Client: My target is a nitrile hydratase beta subunit domain-containing protein from Delftia, possibly a single domain of it: MPAMPIDPTHPKHTVHQRVVAGFAGHWKAHGDKYPQRFRLPPEELYHLDHVMHKGEHPGTMWGVPLDADPNTRGEMIAIDGTVVSIAPADPAPAA

The starting binder is this nanobody: QVQLQESGGGLVQAGGSLRLSCAASGSGSSIDAMGWYRQAPGKQREFVAISRNPNNRYAGSVKGRFTISRDNAKNTVYLQMNSLEPEDTAVYYCNVLVELQFYWGQGTQVTVSA

Here is the predicted structure of the unmutated complex.
Amino acid sequence: MPAMPIDPTHPKHTVHQRVVAGFAGHWKAHGDKYPQRFRLPPEELYHLDHVMHKGEHPGTMWGVPLDADPNTRGEMIAIDGTVVSIAPADPAPAA
Amino acid sequence: QVQLQESGGGLVQAGGSLRLSCAASGSGSSIDAMGWYRQAPGKQREFVAISRNPNNRYAGSVKGRFTISRDNAKNTVYLQMNSLEPEDTAVYYCNVLVELQFYWGQGTQVTVSA
Repeated sequence: MPAMPIDPTHPKHTVHQRVVAGFAGHWKAHGDKYPQRFRLPPEELYHLDHVMHKGEHPGTMWGVPLDADPNTRGEMIAIDGTVVSIAPADPAPAA
Repeated sequence: QVQLQESGGGLVQAGGSLRLSCAASGSGSSIDAMGWYRQAPGKQREFVAISRNPNNRYAGSVKGRFTISRDNAKNTVYLQMNSLEPEDTAVYYCNVLVELQFYWGQGTQVTVSA
């Protein structure tokens, strides 16, 4: 059977860029300060920690905790406690 | 395309000091953040410090002993390590963020003898 192409928009493949964009947006909004934590779907956090980061520094990024939460599509908790979405983009609707 | 070169590691007695450097080259854009991680034998890589001017962040285990600084003209980050302890022994890795991409250095060994 032919190999299925990797879907670069699958949430596990976008999680790294979404977290990094969260940091960048937080720096812009909060005077270059750092967020309190991120909350990610468990599959995305596992992929980030064990596939993308190869188990080298699981559960954090630059000392900011990355927590598993099965009830979110992706959130950043800002320094002031505001919850900011970092959910992946929804797929385009079928025509 | 971004290349990182760490230096300044070595062997030092407990209570001593070292200064690590990491020079970044090949960036077409300004560097958003620069920092350090470390990995001791048999342990996972752990966060040490990050510099995003003017706000620096440190791991609790190094706070008060280590100081991160940047020279933006040279695209270089430094880690001043004072009051070194044997548990600081590790390979230290430079880490930078450019245009939403992480880059890692090859690492420099720091060994602190009792």

What does the site look like?

Consultant: Every structure and binding outcome here is a computed prediction, not a measurement. Numbering runs sequentially along each chain, with no antibody scheme.

The target offers helical residues H16, V20 and W27, a loop around D32 and Y34, and another loop running through E56 and W62. The binder's CDR3 lays L97, L100 and F102 against the helical part, and A33 of CDR1 meets target W27. CDR2 engages the D32 loop, while framework residues Y37 and F47 flank target W62.

Client: Call the best design so far the template, and let each step start from it. What is the impact of the binder substitution L100→M?

Consultant: Predicted binding strength is essentially unaffected. In CDR3, leucine rests on target V20, and the longer methionine also reaches A21. That extra contact brings no clear benefit, so the template keeps L100.

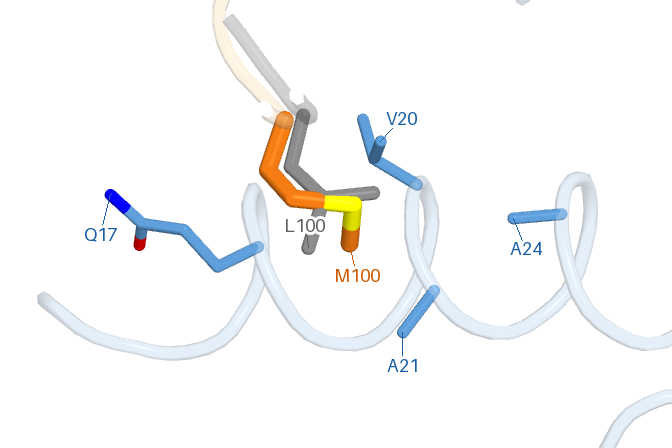
L100→M beside target Q17, V20, A21 and A24, with the old side chain gray, the new one orange and target residues blue. Throughout, dashed lines are the polar contacts of just the one model drawn; the description keeps to bonds found in a majority of the models.

Client: Is A33→S with P54→R predicted to improve on the template?

Consultant: No, it is a step backward. Serine gives up alanine's packing against target W27 and only grazes W62. In CDR2, proline brushes target D32, whereas arginine finds no stable partner. Binder N55 also loses its hydrogen bond to the target's G31 backbone. Either substitution could be responsible, and neither is kept.

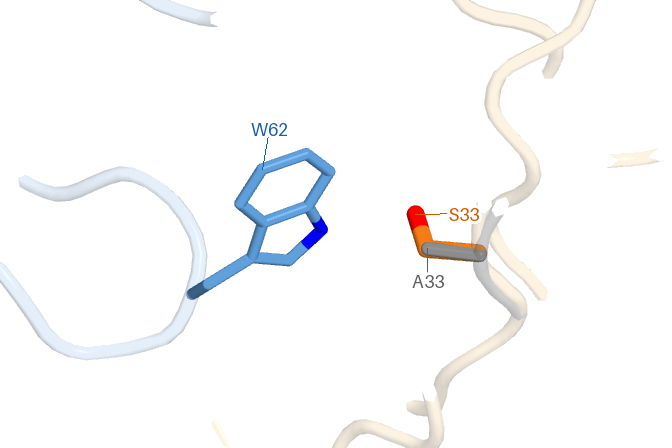
A33→S near target W62, with the old binder laid onto the new pose.

Client: How do you rate the binder's D32→Y with R57→M for affinity?

Consultant: Null, most likely. In CDR1, aspartate hardly reaches target W27, while tyrosine settles against A24. In CDR2, methionine keeps arginine's contact with target Y34 and lies against G63, but loses the hydrogen bonds to the W62 and G63 backbone. Further contacts appear with target M52 and H53. Gains and losses may cancel, and the template stands.

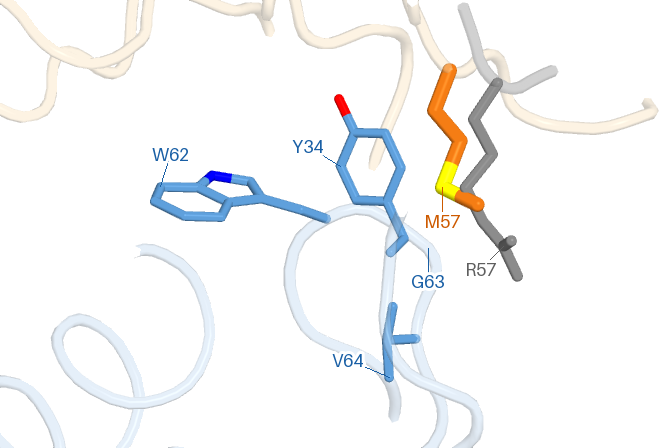
R57→M with target Y34, W62, G63 and V64.

Client: What happens when the binder carries I50→V?

Consultant: Binding probably stays level. This CDR2 residue touches target Y34 and W62 with either side chain, and binder A33 now reaches W62 too. A slightly smaller hydrophobic group seems tolerated, but I50 stays.

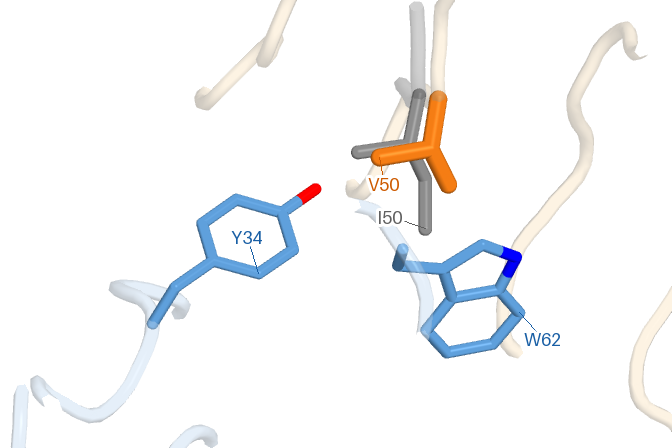
I50→V with target Y34 and W62.

Client: What does S51→E with R57→E do to binding?

Consultant: It weakens predicted binding. In the template, S51 of CDR2 skims target Y34, and R57 bonds to the target backbone at W62 and G63. The variant cannot be placed reliably, so its contacts are unknown. Added negative charge may sit badly near backbone carbonyls and target D32, but that is inference. Both substitutions are dropped.

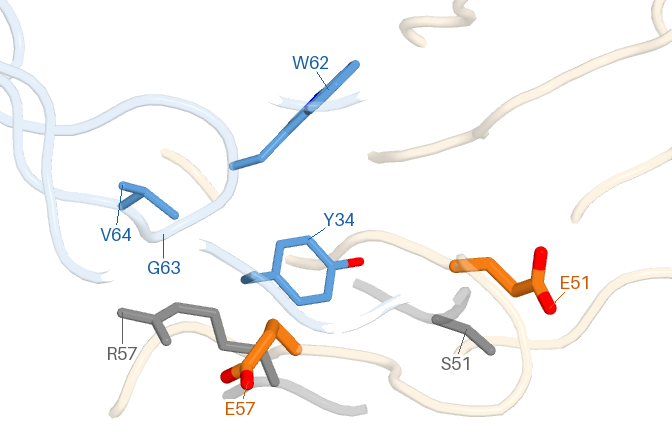
R57→E and S51→E with target Y34, W62, G63 and V64.

Client: Identify the impact of R52→Q.

Consultant: Computed binding strength decreases. This CDR2 arginine lies against target W27 and forms a salt bridge with target D32. With glutamine, no dependable binding arrangement emerges. A neutral amide cannot supply the charge pairing, which plausibly explains the loss, and R52 remains.

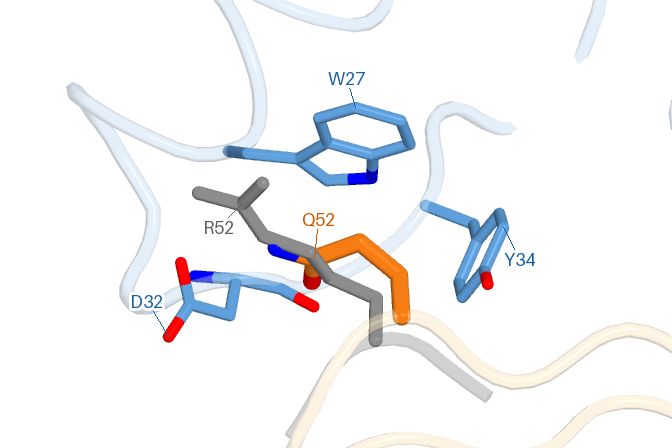
R52→Q with target W27, D32 and Y34.

Client: Is R57→L expected to beat the template?

Consultant: Yes, it is a predicted improvement, and it enters the template. Leucine stays against target Y34 while giving up arginine's hydrogen bonds to the W62 and G63 backbone. Elsewhere, binder Y37 reaches target M52, binder Q44 bonds to the target's E56 backbone, and binder N55 leans on Y34. A compact hydrophobic group may suit the tyrosine ring well enough to make the old bonds dispensable.

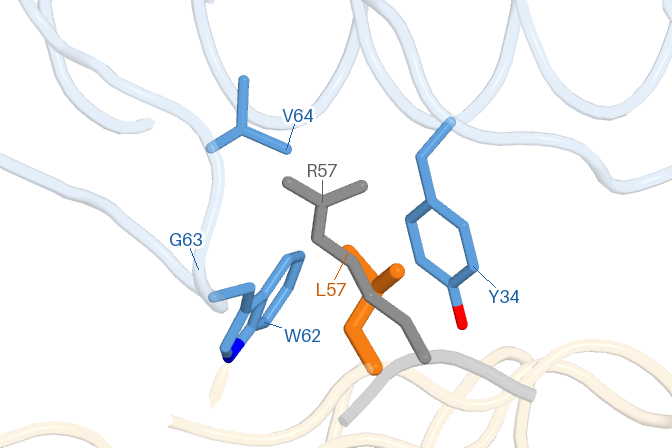
R57→L with target Y34, W62, G63 and V64.

Client: Rate S51→R together with L100→M for affinity.

Consultant: Positive, most likely, and both are carried forward. Methionine again adds target A21 to the V20 contact. Arginine, like serine, only skims target Y34, and binder N55 stops leaning on that ring. Methionine alone makes little predicted difference on the starting design, which hints at a role for arginine, but the template has since changed and this step cannot separate them.

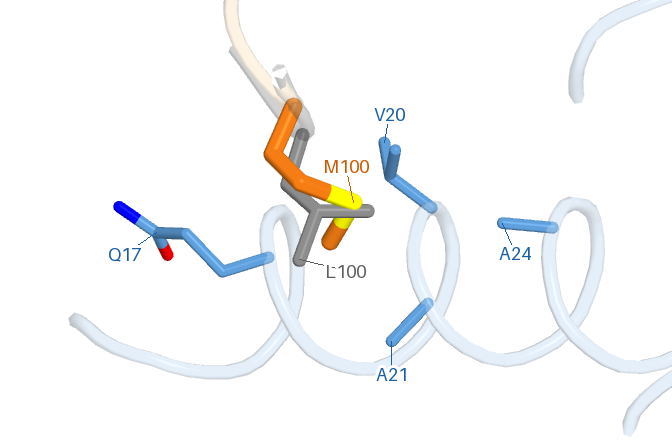
L100→M with target Q17, V20, A21 and A24.

Client: What happens to binding with R51→K?

Consultant: It probably deteriorates, by a large predicted margin, so R51 stays. Both side chains are positive and scarcely meet target Y34. The only contact lost is elsewhere, between binder Q44 and target G55. The contacts do not explain a drop this size.

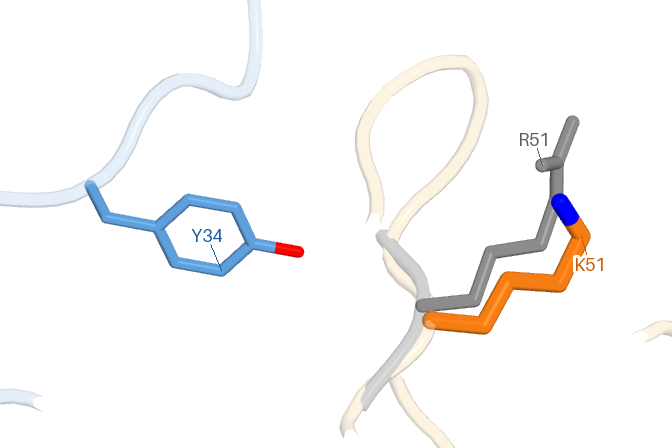
R51→K with target Y34.

Client: What does F102→V do?

Consultant: It strengthens modelled binding, and V102 joins the template. In CDR3, phenylalanine spans target H16, V20, M61 and W62, whereas valine touches only H16 and W62. The smaller branched group may fit more comfortably while remaining hydrophobic. Touching more residues does not necessarily make a better design.

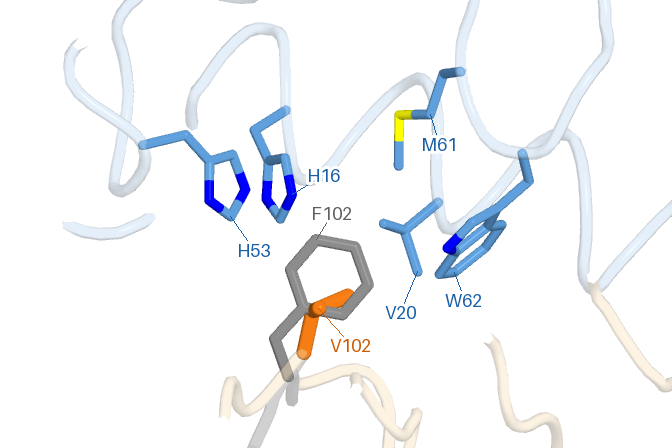
F102→V with target H16, V20, H53, M61 and W62.

Client: What is the impact of A33→L?

Consultant: Predicted binding strength decreases sharply. Alanine touches target W27, and leucine extends to Y34 and W62 as well, but the binder shifts. Its Y37 loses both packing and a hydrogen bond with target W62, and its R45 leaves target H53. The added bulk seems to push the framework out of place, so A33 is retained.

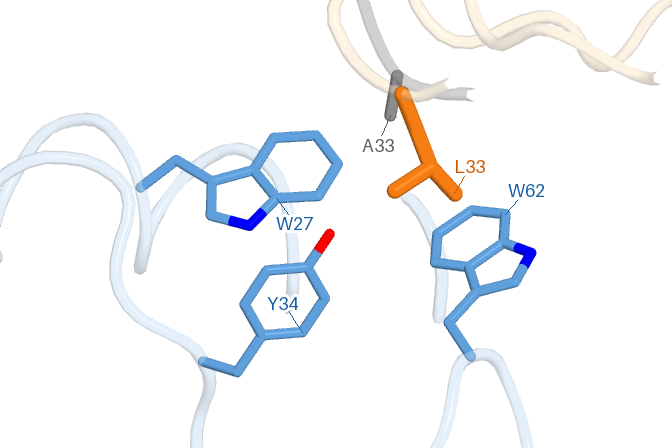
A33→L with target W27, Y34 and W62.

Client: Is N56→P predicted to be an improvement?

Consultant: No, it is roughly equal. Either residue at this CDR2 position only brushes target Y34. Binder R45 gains a hydrogen bond to the target's M52 backbone, and binder L57 reaches target G63, without clear benefit. The loop appears to accept proline's rigidity, but the template is unchanged.

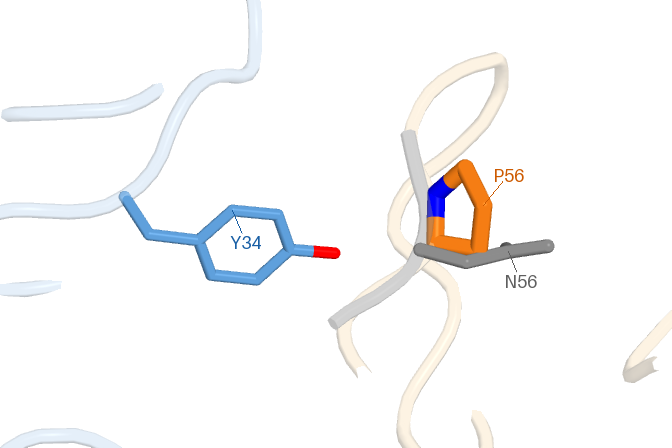
N56→P with target Y34.

Client: How does V102→K rate for affinity?

Consultant: Negative, most likely, with a large predicted loss. Valine sits against target H16 and W62, while the lysine variant has no trustworthy placement. Burying a charge beside those rings is probably costly at a position that accepts both phenylalanine and valine. V102 stays.

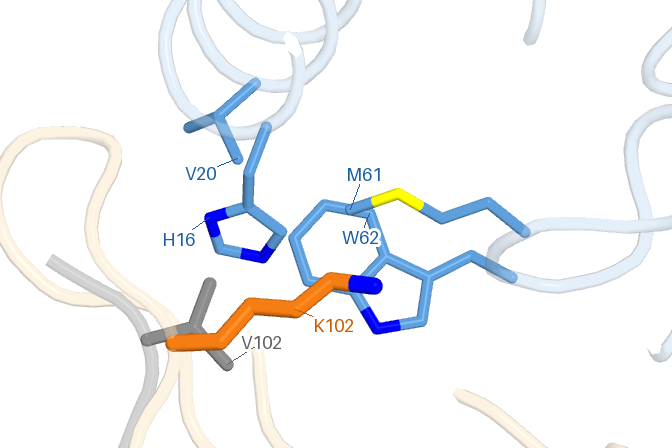
V102→K with target H16, V20, M61 and W62, the variant laid onto the earlier design's pose.

Client: What happens when the binder carries both A33→L and N55→T?

Consultant: Binding is expected to deteriorate severely, and neither is kept. In the template, A33 meets target W27, and N55 in CDR2 hydrogen bonds to the target backbone at G31 and D32. The variant's position is too uncertain to read contacts from. Leucine alone already does great harm, so threonine's share is unknown.

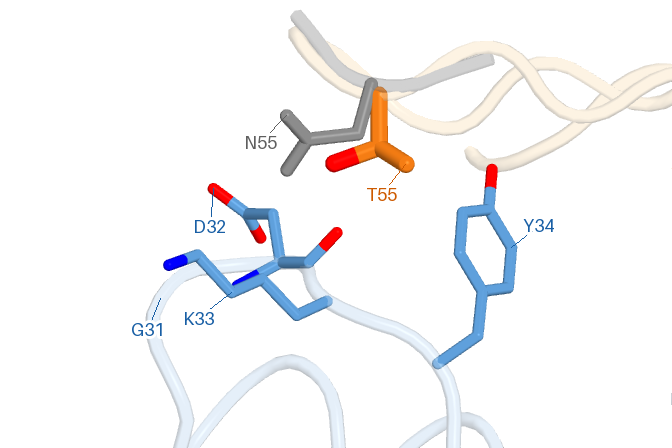
N55→T with target G31, D32, K33 and Y34, the variant laid onto the earlier design's pose.

Client: What does N55→Q do on its own?

Consultant: It greatly weakens predicted binding, so N55 remains. Asparagine bonds to the target's G31 and D32 backbone, and its own backbone bonds to target Y34. Glutamine yields no convincing complex. It carries the same amide one carbon farther out, which suggests that these bonds depend on exact reach.

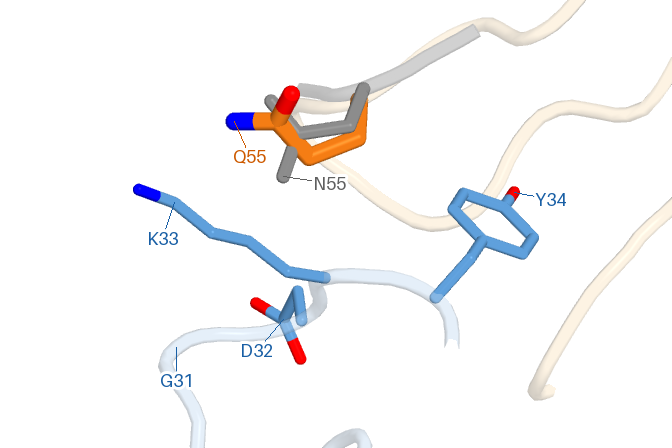
N55→Q with target G31, D32, K33 and Y34.

Client: Identify the impact of R52→K.

Consultant: Computed binding strength is about the same. Lysine reproduces arginine's packing against target W27, D32 and Y34, its salt bridge to D32 and its backbone hydrogen bond to Y34. Set beside the glutamine result, this points to positive charge as the useful feature. The template keeps arginine.

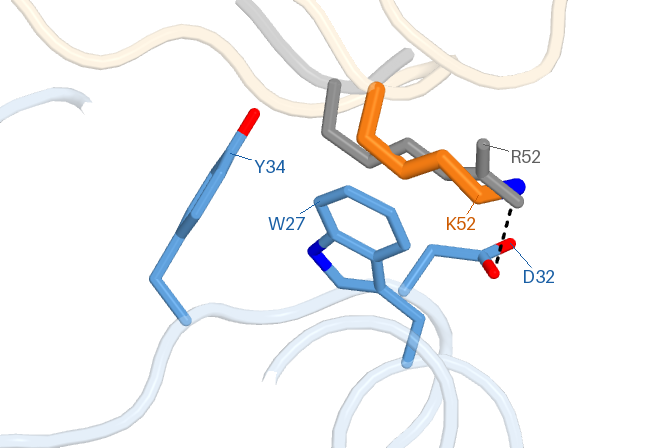
R52→K with target W27, D32 and Y34.

Client: Is N53→D expected to improve on the template?

Consultant: No, the two come out roughly equal, and N53 stays. Both residues at this CDR2 position make only glancing contact with target D32, perhaps too little for the like charges to matter.

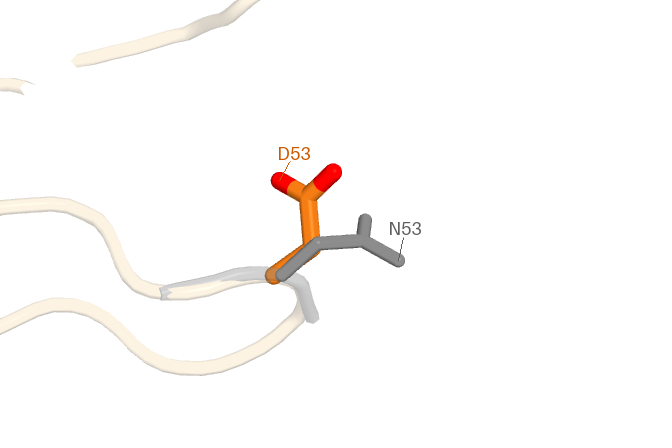
N53→D, with no target residue close enough to be drawn.

Client: Rate N95→D for affinity.

Consultant: Null, most likely, according to the prediction. This CDR3 residue hydrogen bonds to target W62 as either asparagine or aspartate, possibly because both offer an accepting oxygen. The template retains N95.

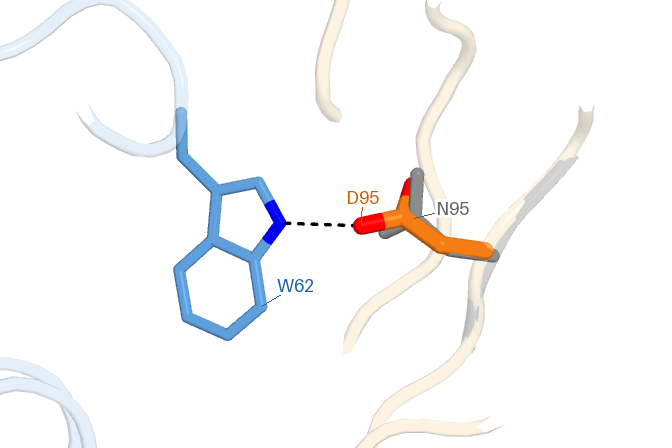
N95→D with target W62, the old binder laid onto the new pose.

Client: Which design comes out best overall?

Consultant: The one carrying S51→R, R57→L, L100→M and F102→V. It is predicted to bind far better than the start, with moderate confidence in its modelled interface. Its sequence is: QVQLQESGGGLVQAGGSLRLSCAASGSGSSIDAMGWYRQAPGKQREFVAIRRNPNNLYAGSVKGRFTISRDNAKNTVYLQMNSLEPEDTAVYYCNVLVEMQVYWGQGTQVTVSA

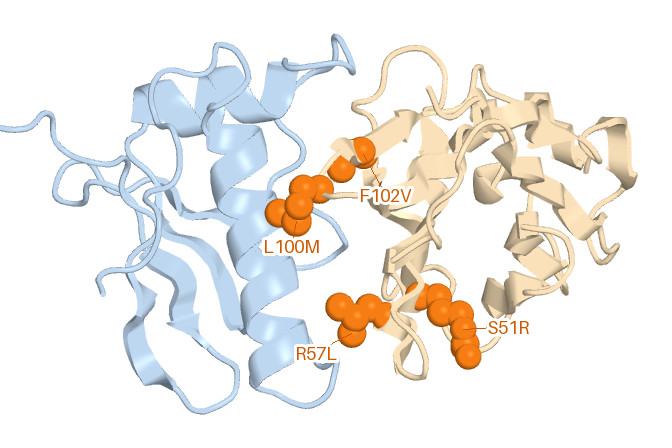
The whole final complex, with the target pale blue, the binder pale orange and side chains that differ from the start as orange spheres.

Client: What does this target want from a binder?

Consultant: The predictions favor hydrophobic cover for the target's W27, Y34 and W62 and the helical surface around V20. Binder Y37, F47 and L97 supply much of it, though no step varies them. Around those, the favored binder has isoleucine or valine at 50, leucine at 57 and valine at 102. Methionine at 100 reaches target V20, A21 and A24, but shows no benefit alone.

At the target's D32 loop, the predictions favor precise polar partners: arginine or lysine at binder position 52 for the salt bridge, and asparagine at 55 for the backbone bonds. They also strongly prefer arginine to lysine at 51, for reasons the contacts leave open. Binder positions 53, 56 and 95 each tolerate the one alternative tried.

They argue against bulk at binder position 33, losing the charge at 52, a longer amide at 55, lysine at 102, and paired glutamates at 51 and 57. Overall, they favor side chains that fit the existing arrangement over those that merely touch more of the target.